The starting design was a nanobody placed against a DUF6841 domain-containing protein from Chloroflexota. All structures and binding effects described here were computed, not measured.

Target: MADAAAESTLEEVERDIQRYNSAFIEVNRTGDSSLMRPWMRLPVMVFRNGSVLALTTHDDLDAHYSRMAASLNGTGYERSILDNFAITLVNPTTALVNCHARRLRTDGSVLQEFDASYIMASDVDHWRVACLLSRR

Starting nanobody, numbered sequentially rather than by an antibody scheme: QVQLQESGGGLVQPGGSLRLSCAASGSISRIKGMGWYRQTPGNQRELVATIQGDGGPNYADSLKGRFTISRENAENTVYLQMNSLKPEDTAIYYCKYMLQINGNWMTLYWGQGTQVTVSS

This is the structural model for those sequences.
Amino acid sequence: MADAAAESTLEEVERDIQRYNSAFIEVNRTGDSSLMRPWMRLPVMVFRNGSVLALTTHDDLDAHYSRMAASLNGTGYERSILDNFAITLVNPTTALVNCHARRLRTDGSVLQEFDASYIMASDVDHWRVACLLSRR
Amino acid sequence: QVQLQESGGGLVQPGGSLRLSCAASGSISRIKGMGWYRQTPGNQRELVATIQGDGGPNYADSLKGRFTISRENAENTVYLQMNSLKPEDTAIYYCKYMLQINGNWMTLYWGQGTQVTVSS
Repeated sequence: MADAAAESTLEEVERDIQRYNSAFIEVNRTGDSSLMRPWMRLPVMVFRNGSVLALTTHDDLDAHYSRMAASLNGTGYERSILDNFAITLVNPTTALVNCHARRLRTDGSVLQEFDASYIMASDVDHWRVACLLSRR
Repeated sequence: QVQLQESGGGLVQPGGSLRLSCAASGSISRIKGMGWYRQTPGNQRELVATIQGDGGPNYADSLKGRFTISRENAENTVYLQMNSLKPEDTAIYYCKYMLQINGNWMTLYWGQGTQVTVSS
């Protein structure tokens, strides 16, 4: 039970961080920041540049991802690849995700490249991002 | 922490052979599983071969007989012997470990990948 169940759960976490990534890509393609809502567990904490930002409402979340999309507008951004995962099940409903991220332009060149960490929390039917730990 | 290091990829002619290796280093209590997956551009990763627990190897049906997975416990290393290589085997090959880290924390690790290119 323990080993097989943990492995299955970790594979679910990987699946759902990739779905989070797909939603982010779609926000940037369509301009609809509300597409992030299913993949985020409020309140969401963002750790960046020595600061902690709390996104406590859907409006906070929408505004945050609208600003992210705006910052990528005009850069040639097309999509992101997350790989090189290390995913740890901290407890049955909490996982730490470490990975490498590359943002690619439409011509295939690398726009940005960085390591990223996430805390994910389990809901009834999938895992959602509750914390983003950025190197930037 | 734990790092995975893949090696052994490269350019090879059709019909040739390569041996990939992947070593896990760092603070490891117990290895629960090891495997190889591969990915071509625009596609999801696909299973190549796995070893779980003390069990024997499992292979993707289409690759059985040409590829052999093995493990070296003393070095926390998994190998993939690839024989009779074909152009369609061209892909990035990733190792995957399932590890128990100090305490009871189960961790899934993926390697960075190693390129295998089969062409004349």

The nanobody's CDR3 ran alongside a target strand, with M106, L108 and the adjoining framework residue W110 making backbone hydrogen bonds to the target's L89, I87 and F85. Next to that strand lay an acidic target helix, whose D3, E11 and E14 formed salt bridges with the binder's K32, K96 and R45, respectively. Each step was compared with the working design, meaning the best one so far.

The first step changed M to F at position 98, in CDR3, where the methionine lay against E7 and L10 of the target helix. Against the working design, the variant won on predicted affinity, and F98 was kept. The ring reached the target's E11 as well, while the binder's M106 gained contact with D3 and L10. A broad, rigid side chain probably covered this helix face more fully.

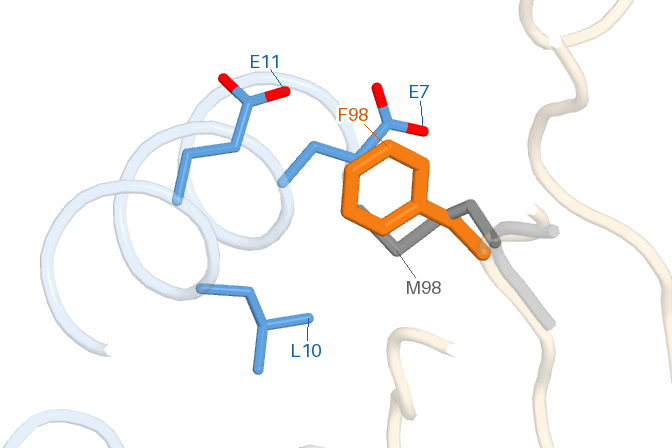
M to F at position 98 near the target's E7, L10 and E11, with the old side chain gray, the new one orange and target residues blue. In every panel, a dashed line is a polar contact in that particular model; the discussion ignores those that don't recur across predictions.

The next step combined Q to H at position 52, in CDR2, with T to L at position 107, in CDR3. Q52 only grazed the target's E7, whereas T107 touched I87 and T88 and hydrogen-bonded to the latter. The pair seemed to hurt predicted binding badly and was dropped. No reliable pose emerged. Leucine may have crowded the paired strands, but the histidine's share could not be separated.

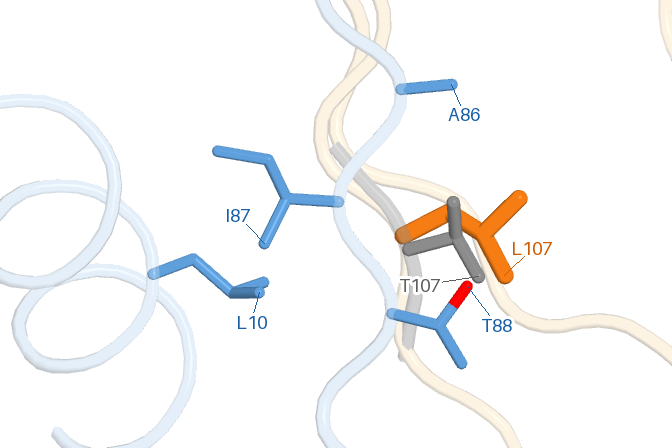
T to L at position 107, with the target's A86, I87 and T88.

Then came G to K at position 33, in CDR1, where the glycine had hardly any contact with the target's E7. The computed binding call was a gain, and K33 was carried forward. The lysine formed a salt bridge with E7, apparently supplying both the reach and the positive charge that glycine lacked.

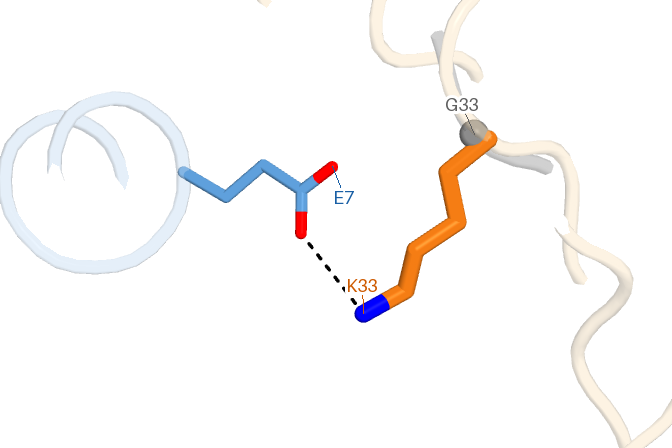
G to K at position 33, with the target's E7.

Step four changed F to W at position 98, whose ring rested on the target's E7, L10 and E11. The variant's predicted binding fell far below the working design's. Tryptophan touched only E7, and the binder lost its salt bridges from R30 to D3 and from K96 to E11. The larger ring probably could not settle against L10 and disturbed its neighbors.

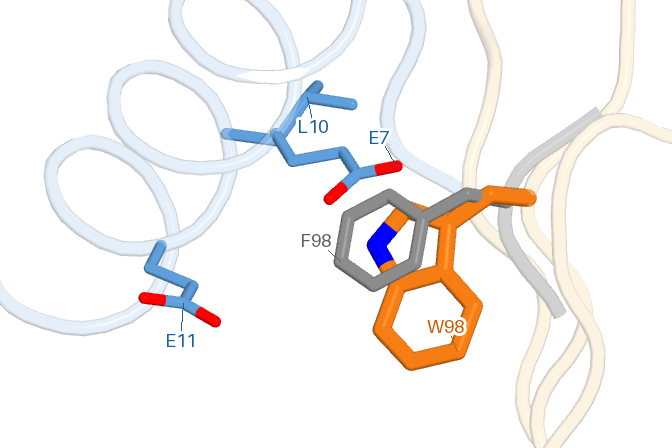
F to W at position 98, with the target's E7, L10 and E11.

Step five paired T to Q at position 107 with L to F at position 108. T107 sat on the target's I87 and T88, while L108 touched L10 and bonded to I87 through its backbone. Against the working design, this variant lost heavily on predicted affinity. It could not be placed with confidence, perhaps because enlarging adjacent residues strained the strand pairing.

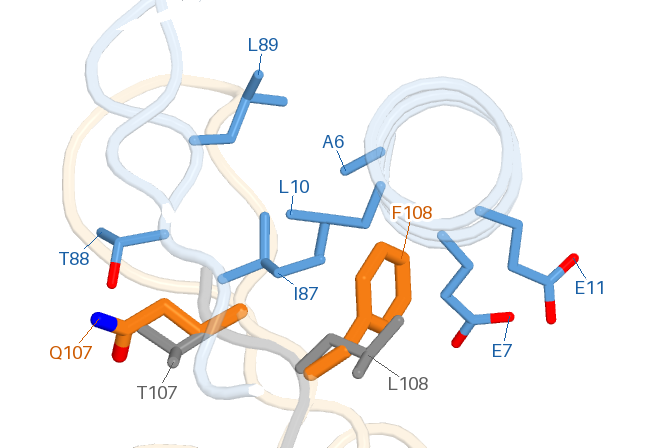
T to Q at position 107 and L to F at position 108, laid onto the earlier pose near the target's L10, I87 and T88.

Next were K to S at position 33 and F to Y at position 98. The lysine had bridged to the target's E7, and the phenylalanine had covered E7, L10 and E11. Together the changes seemed to do great harm to modelled binding. S33 made only a hydrogen bond to E7, and Y98 shifted toward D3 and A6, both of which the binder's M106 stopped touching, along with L10. The lost charge, the displaced packing or both may have outweighed the salt bridges gained by the binder's R45 and K96.

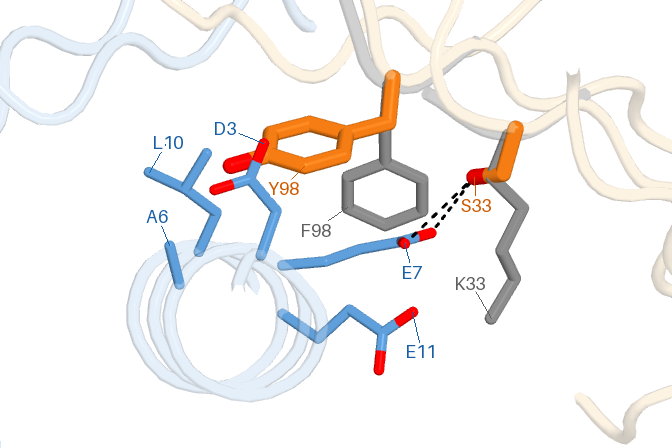
K to S at position 33 and F to Y at position 98, with the target's D3, A6, E7, L10 and E11.

Step seven joined T to Q at position 107 with L to Y at position 108, replacing the residues that lay on the target's T88 and L10. The predicted binding call was a large loss. Again no trustworthy pose was found, so a hydroxyl on the ring did not rescue the combination of glutamine and an aromatic.

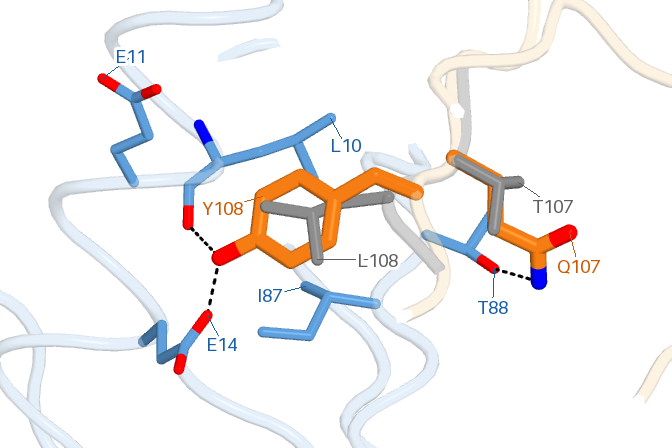
T to Q at position 107 and L to Y at position 108, with the target's L10, E14, I87 and T88.

Step eight took L to Y at position 108 together with K to R at position 33. The leucine had touched the target's L10 and paired with I87, and the lysine had bridged to E7. Predicted binding underperformed the working design, and neither change was kept. The pose shifted: R33 retained the bridge and Y108 hydrogen-bonded to E14, but the backbone bond to I87 disappeared, as did the contacts of the binder's F98 with L10 and E11. The ring may have pried the strands apart, though arginine could have contributed.

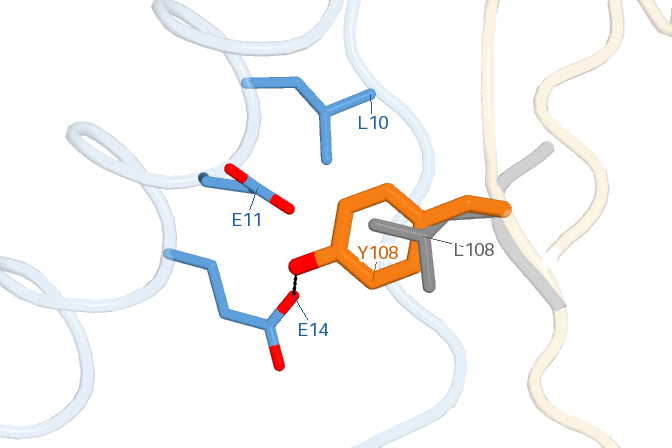
L to Y at position 108, with the old binder laid onto the new pose near the target's L10, E11 and E14.

Step nine changed F to K at position 98, over the target's E7, L10 and E11. Against the working design, the variant lost by a wide margin on predicted affinity, and no dependable pose remained. Despite the nearby glutamates, this position seemed to need nonpolar packing more than positive charge.

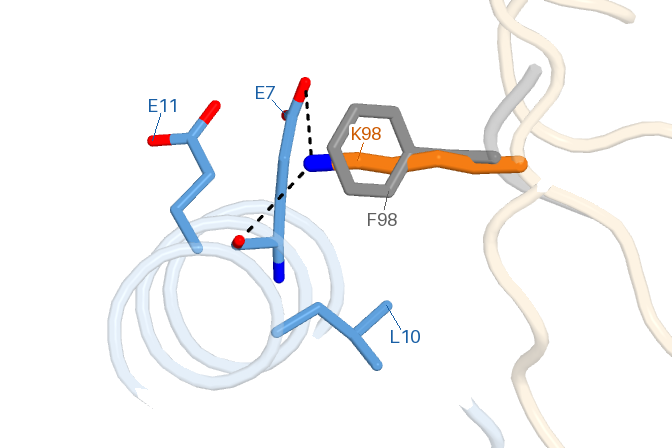
F to K at position 98, with the target's E7, L10 and E11.

There followed K to R at position 32, in CDR1, where lysine lay against the target's D3 and formed a salt bridge with it. The change seemed to do essentially nothing to computed binding, so K32 stayed. Arginine made the same contacts, suggesting that either long, positive side chain would serve.

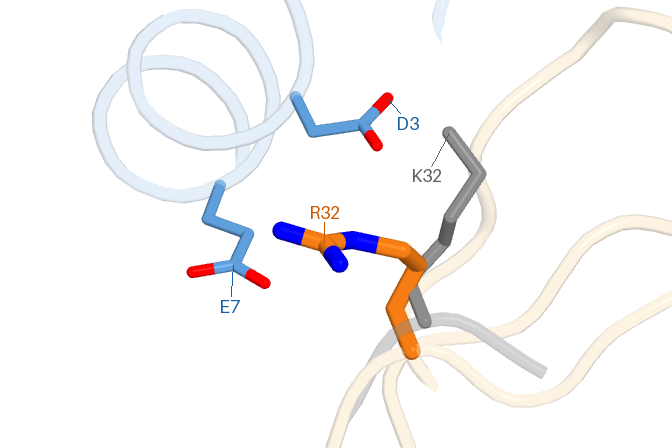
K to R at position 32, with the target's D3 and E7.

Step eleven combined M to H at position 106 with L to M at position 108. M106 had touched the target's D3, A6 and L10, and L108 had touched L10. The predicted binding call was a gain, and both changes entered the working design. Their backbone bonds to the strand survived. H106 stayed on A6 and hydrogen-bonded to the backbone of the target's M1, while M108 contacted both L10 and I87, although the binder's T107 lost its hydrogen bond to T88. The new polar contact, the flexible methionine's fit between helix and strand, or both could explain the gain.

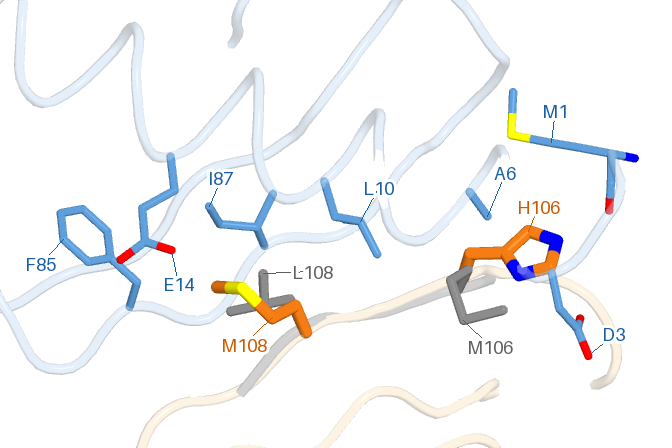
M to H at position 106 and L to M at position 108, with the target's M1, A6, L10 and I87.

Step twelve changed R to H at position 30, in CDR1, where arginine bridged to the target's D3. The variant's predicted binding paralleled the working design's, and R30 remained. H30 made no lasting target contact, but the binder's H106 switched its hydrogen bond from M1 to D3, and F98 moved toward D3 and A6. The arginine's bridge appeared dispensable.

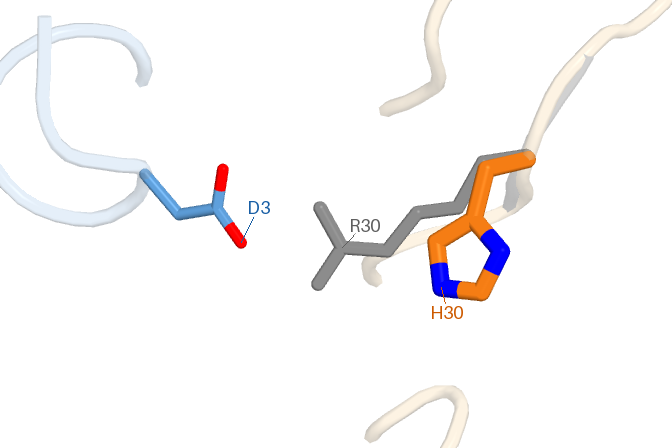
R to H at position 30, with the target's D3.

Then R to Y at position 30 replaced the same partner of the target's D3. Against the working design, the variant lost on predicted affinity. Like histidine, tyrosine found no steady hold on the target, so the contacts did not explain why it fared worse.

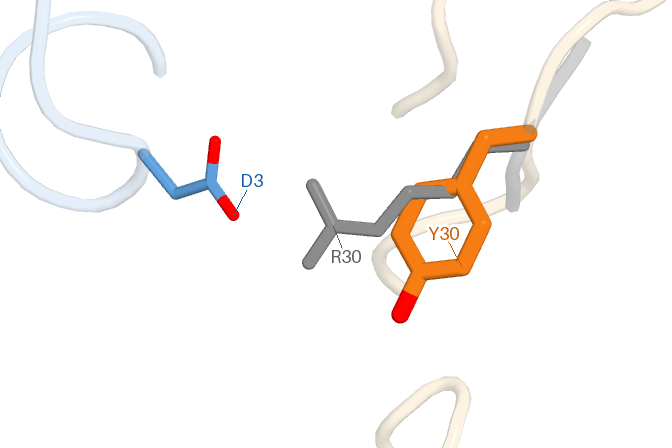
R to Y at position 30, with the target's D3.

Step fourteen made T to I at position 107 and M to V at position 108. The threonine rested on the target's T88, and the methionine on L10 and I87. The changes seemed to hurt predicted binding severely, leaving no credible pose. Although both new residues generally suit strands, isoleucine may have been too bulky here, or valine too short to reach L10.

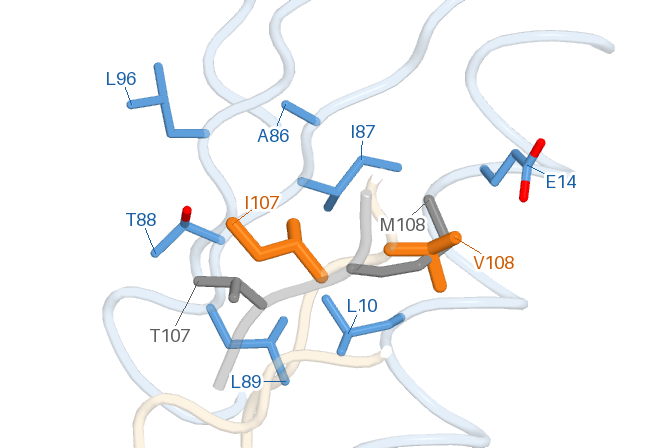
T to I at position 107 and M to V at position 108, laid onto the earlier pose near the target's L10, I87 and T88.

Next, R to E at position 30 reversed the charge that had paired with the target's D3. The computed binding call was no real change, and arginine stayed. E30 had no persistent target contact. Even a negative charge was tolerated, suggesting that this peripheral side chain could turn away into solvent.

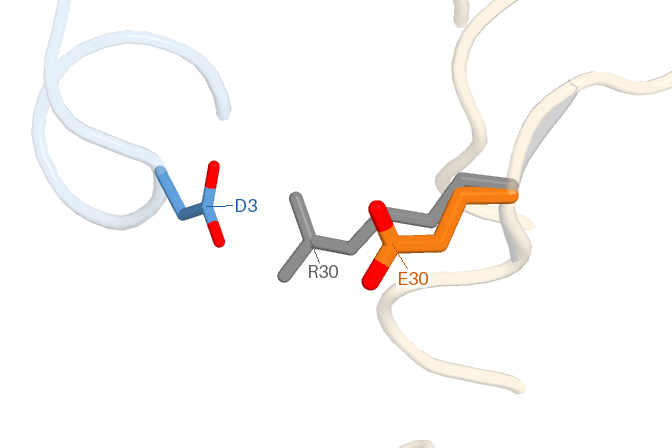
R to E at position 30, with the target's D3.

Step sixteen paired W to L at position 105 with T to A at position 107, both CDR3 residues that lay on the target's T88. Predicted binding outperformed the working design, and both were adopted. The smaller side chains still touched T88, so the contacts offered no clear explanation. Less bulk may have let the strands sit more comfortably, and threonine's hydrogen bond had already gone, but neither change was tested alone.

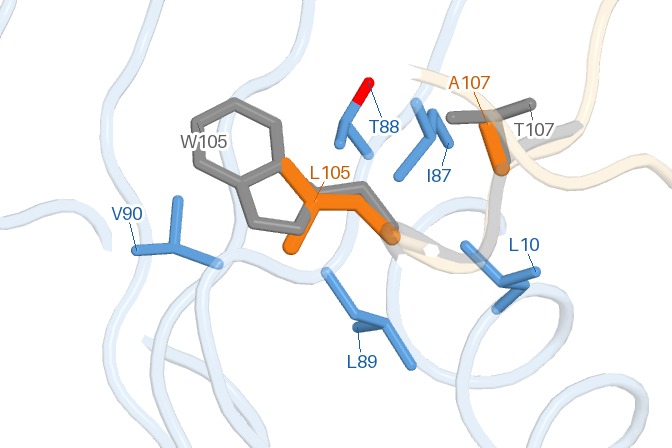
W to L at position 105 and T to A at position 107, with the target's I87, T88, L89 and V90.

Step seventeen combined K to Y at position 33 with H to A at position 106. K33 had bridged to the target's E7, while H106 had bonded to M1 and touched A6. Against the working design, the variant lost heavily on predicted affinity. Y33 lay against E7 and hydrogen-bonded to it, and A106 kept only the backbone bond to L89. Giving up both the charge and the histidine's contacts probably cost more than new salt bridges from the binder's R45 and K96 returned.

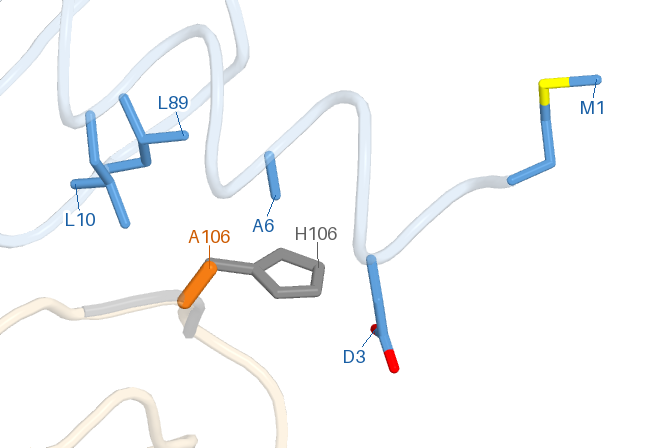
H to A at position 106, with the target's M1, A6 and L89.

The best design overall was therefore the one from step sixteen, carrying K33, F98, L105, H106, A107 and M108. Its modelled interface was confident, and it was predicted to bind far better than the start.

Final nanobody: QVQLQESGGGLVQPGGSLRLSCAASGSISRIKKMGWYRQTPGNQRELVATIQGDGGPNYADSLKGRFTISRENAENTVYLQMNSLKPEDTAIYYCKYFLQINGNLHAMYWGQGTQVTVSS

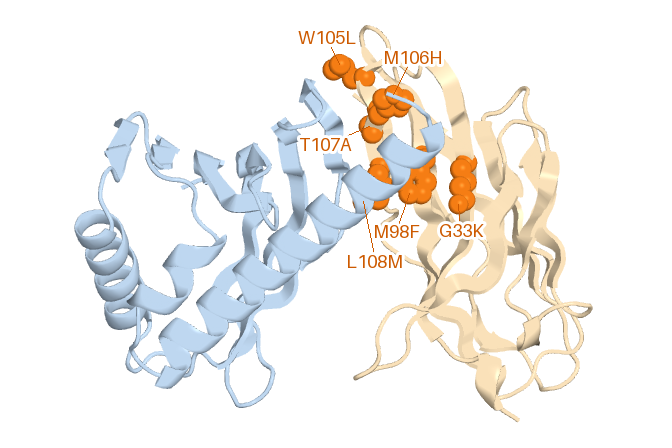
The whole final complex, with the target pale blue, the binder pale orange and side chains that differ from the start as orange spheres.

For this target, the predictions favored a binder that paired its backbone at positions 106, 108 and 110 with the target's L89, I87 and F85, while meeting the acidic helix with positive charges: lysine or arginine at 32 for D3, lysine at 33 for E7, and the untested K96 for E11. Over the target's L10, they favored phenylalanine at 98 and a flexible nonpolar residue at 108, with methionine there and histidine at 106 succeeding as a pair. Beside the target's T88, they preferred leucine at 105 together with alanine at 107.

The predictions argued against tryptophan or lysine at 98 and tyrosine at the otherwise tolerant position 30. On the weaker evidence of paired changes, they also disfavored anything larger than threonine at 107, aromatics or valine at 108, tyrosine at 98, alanine at 106, and giving up the positive charge at 33.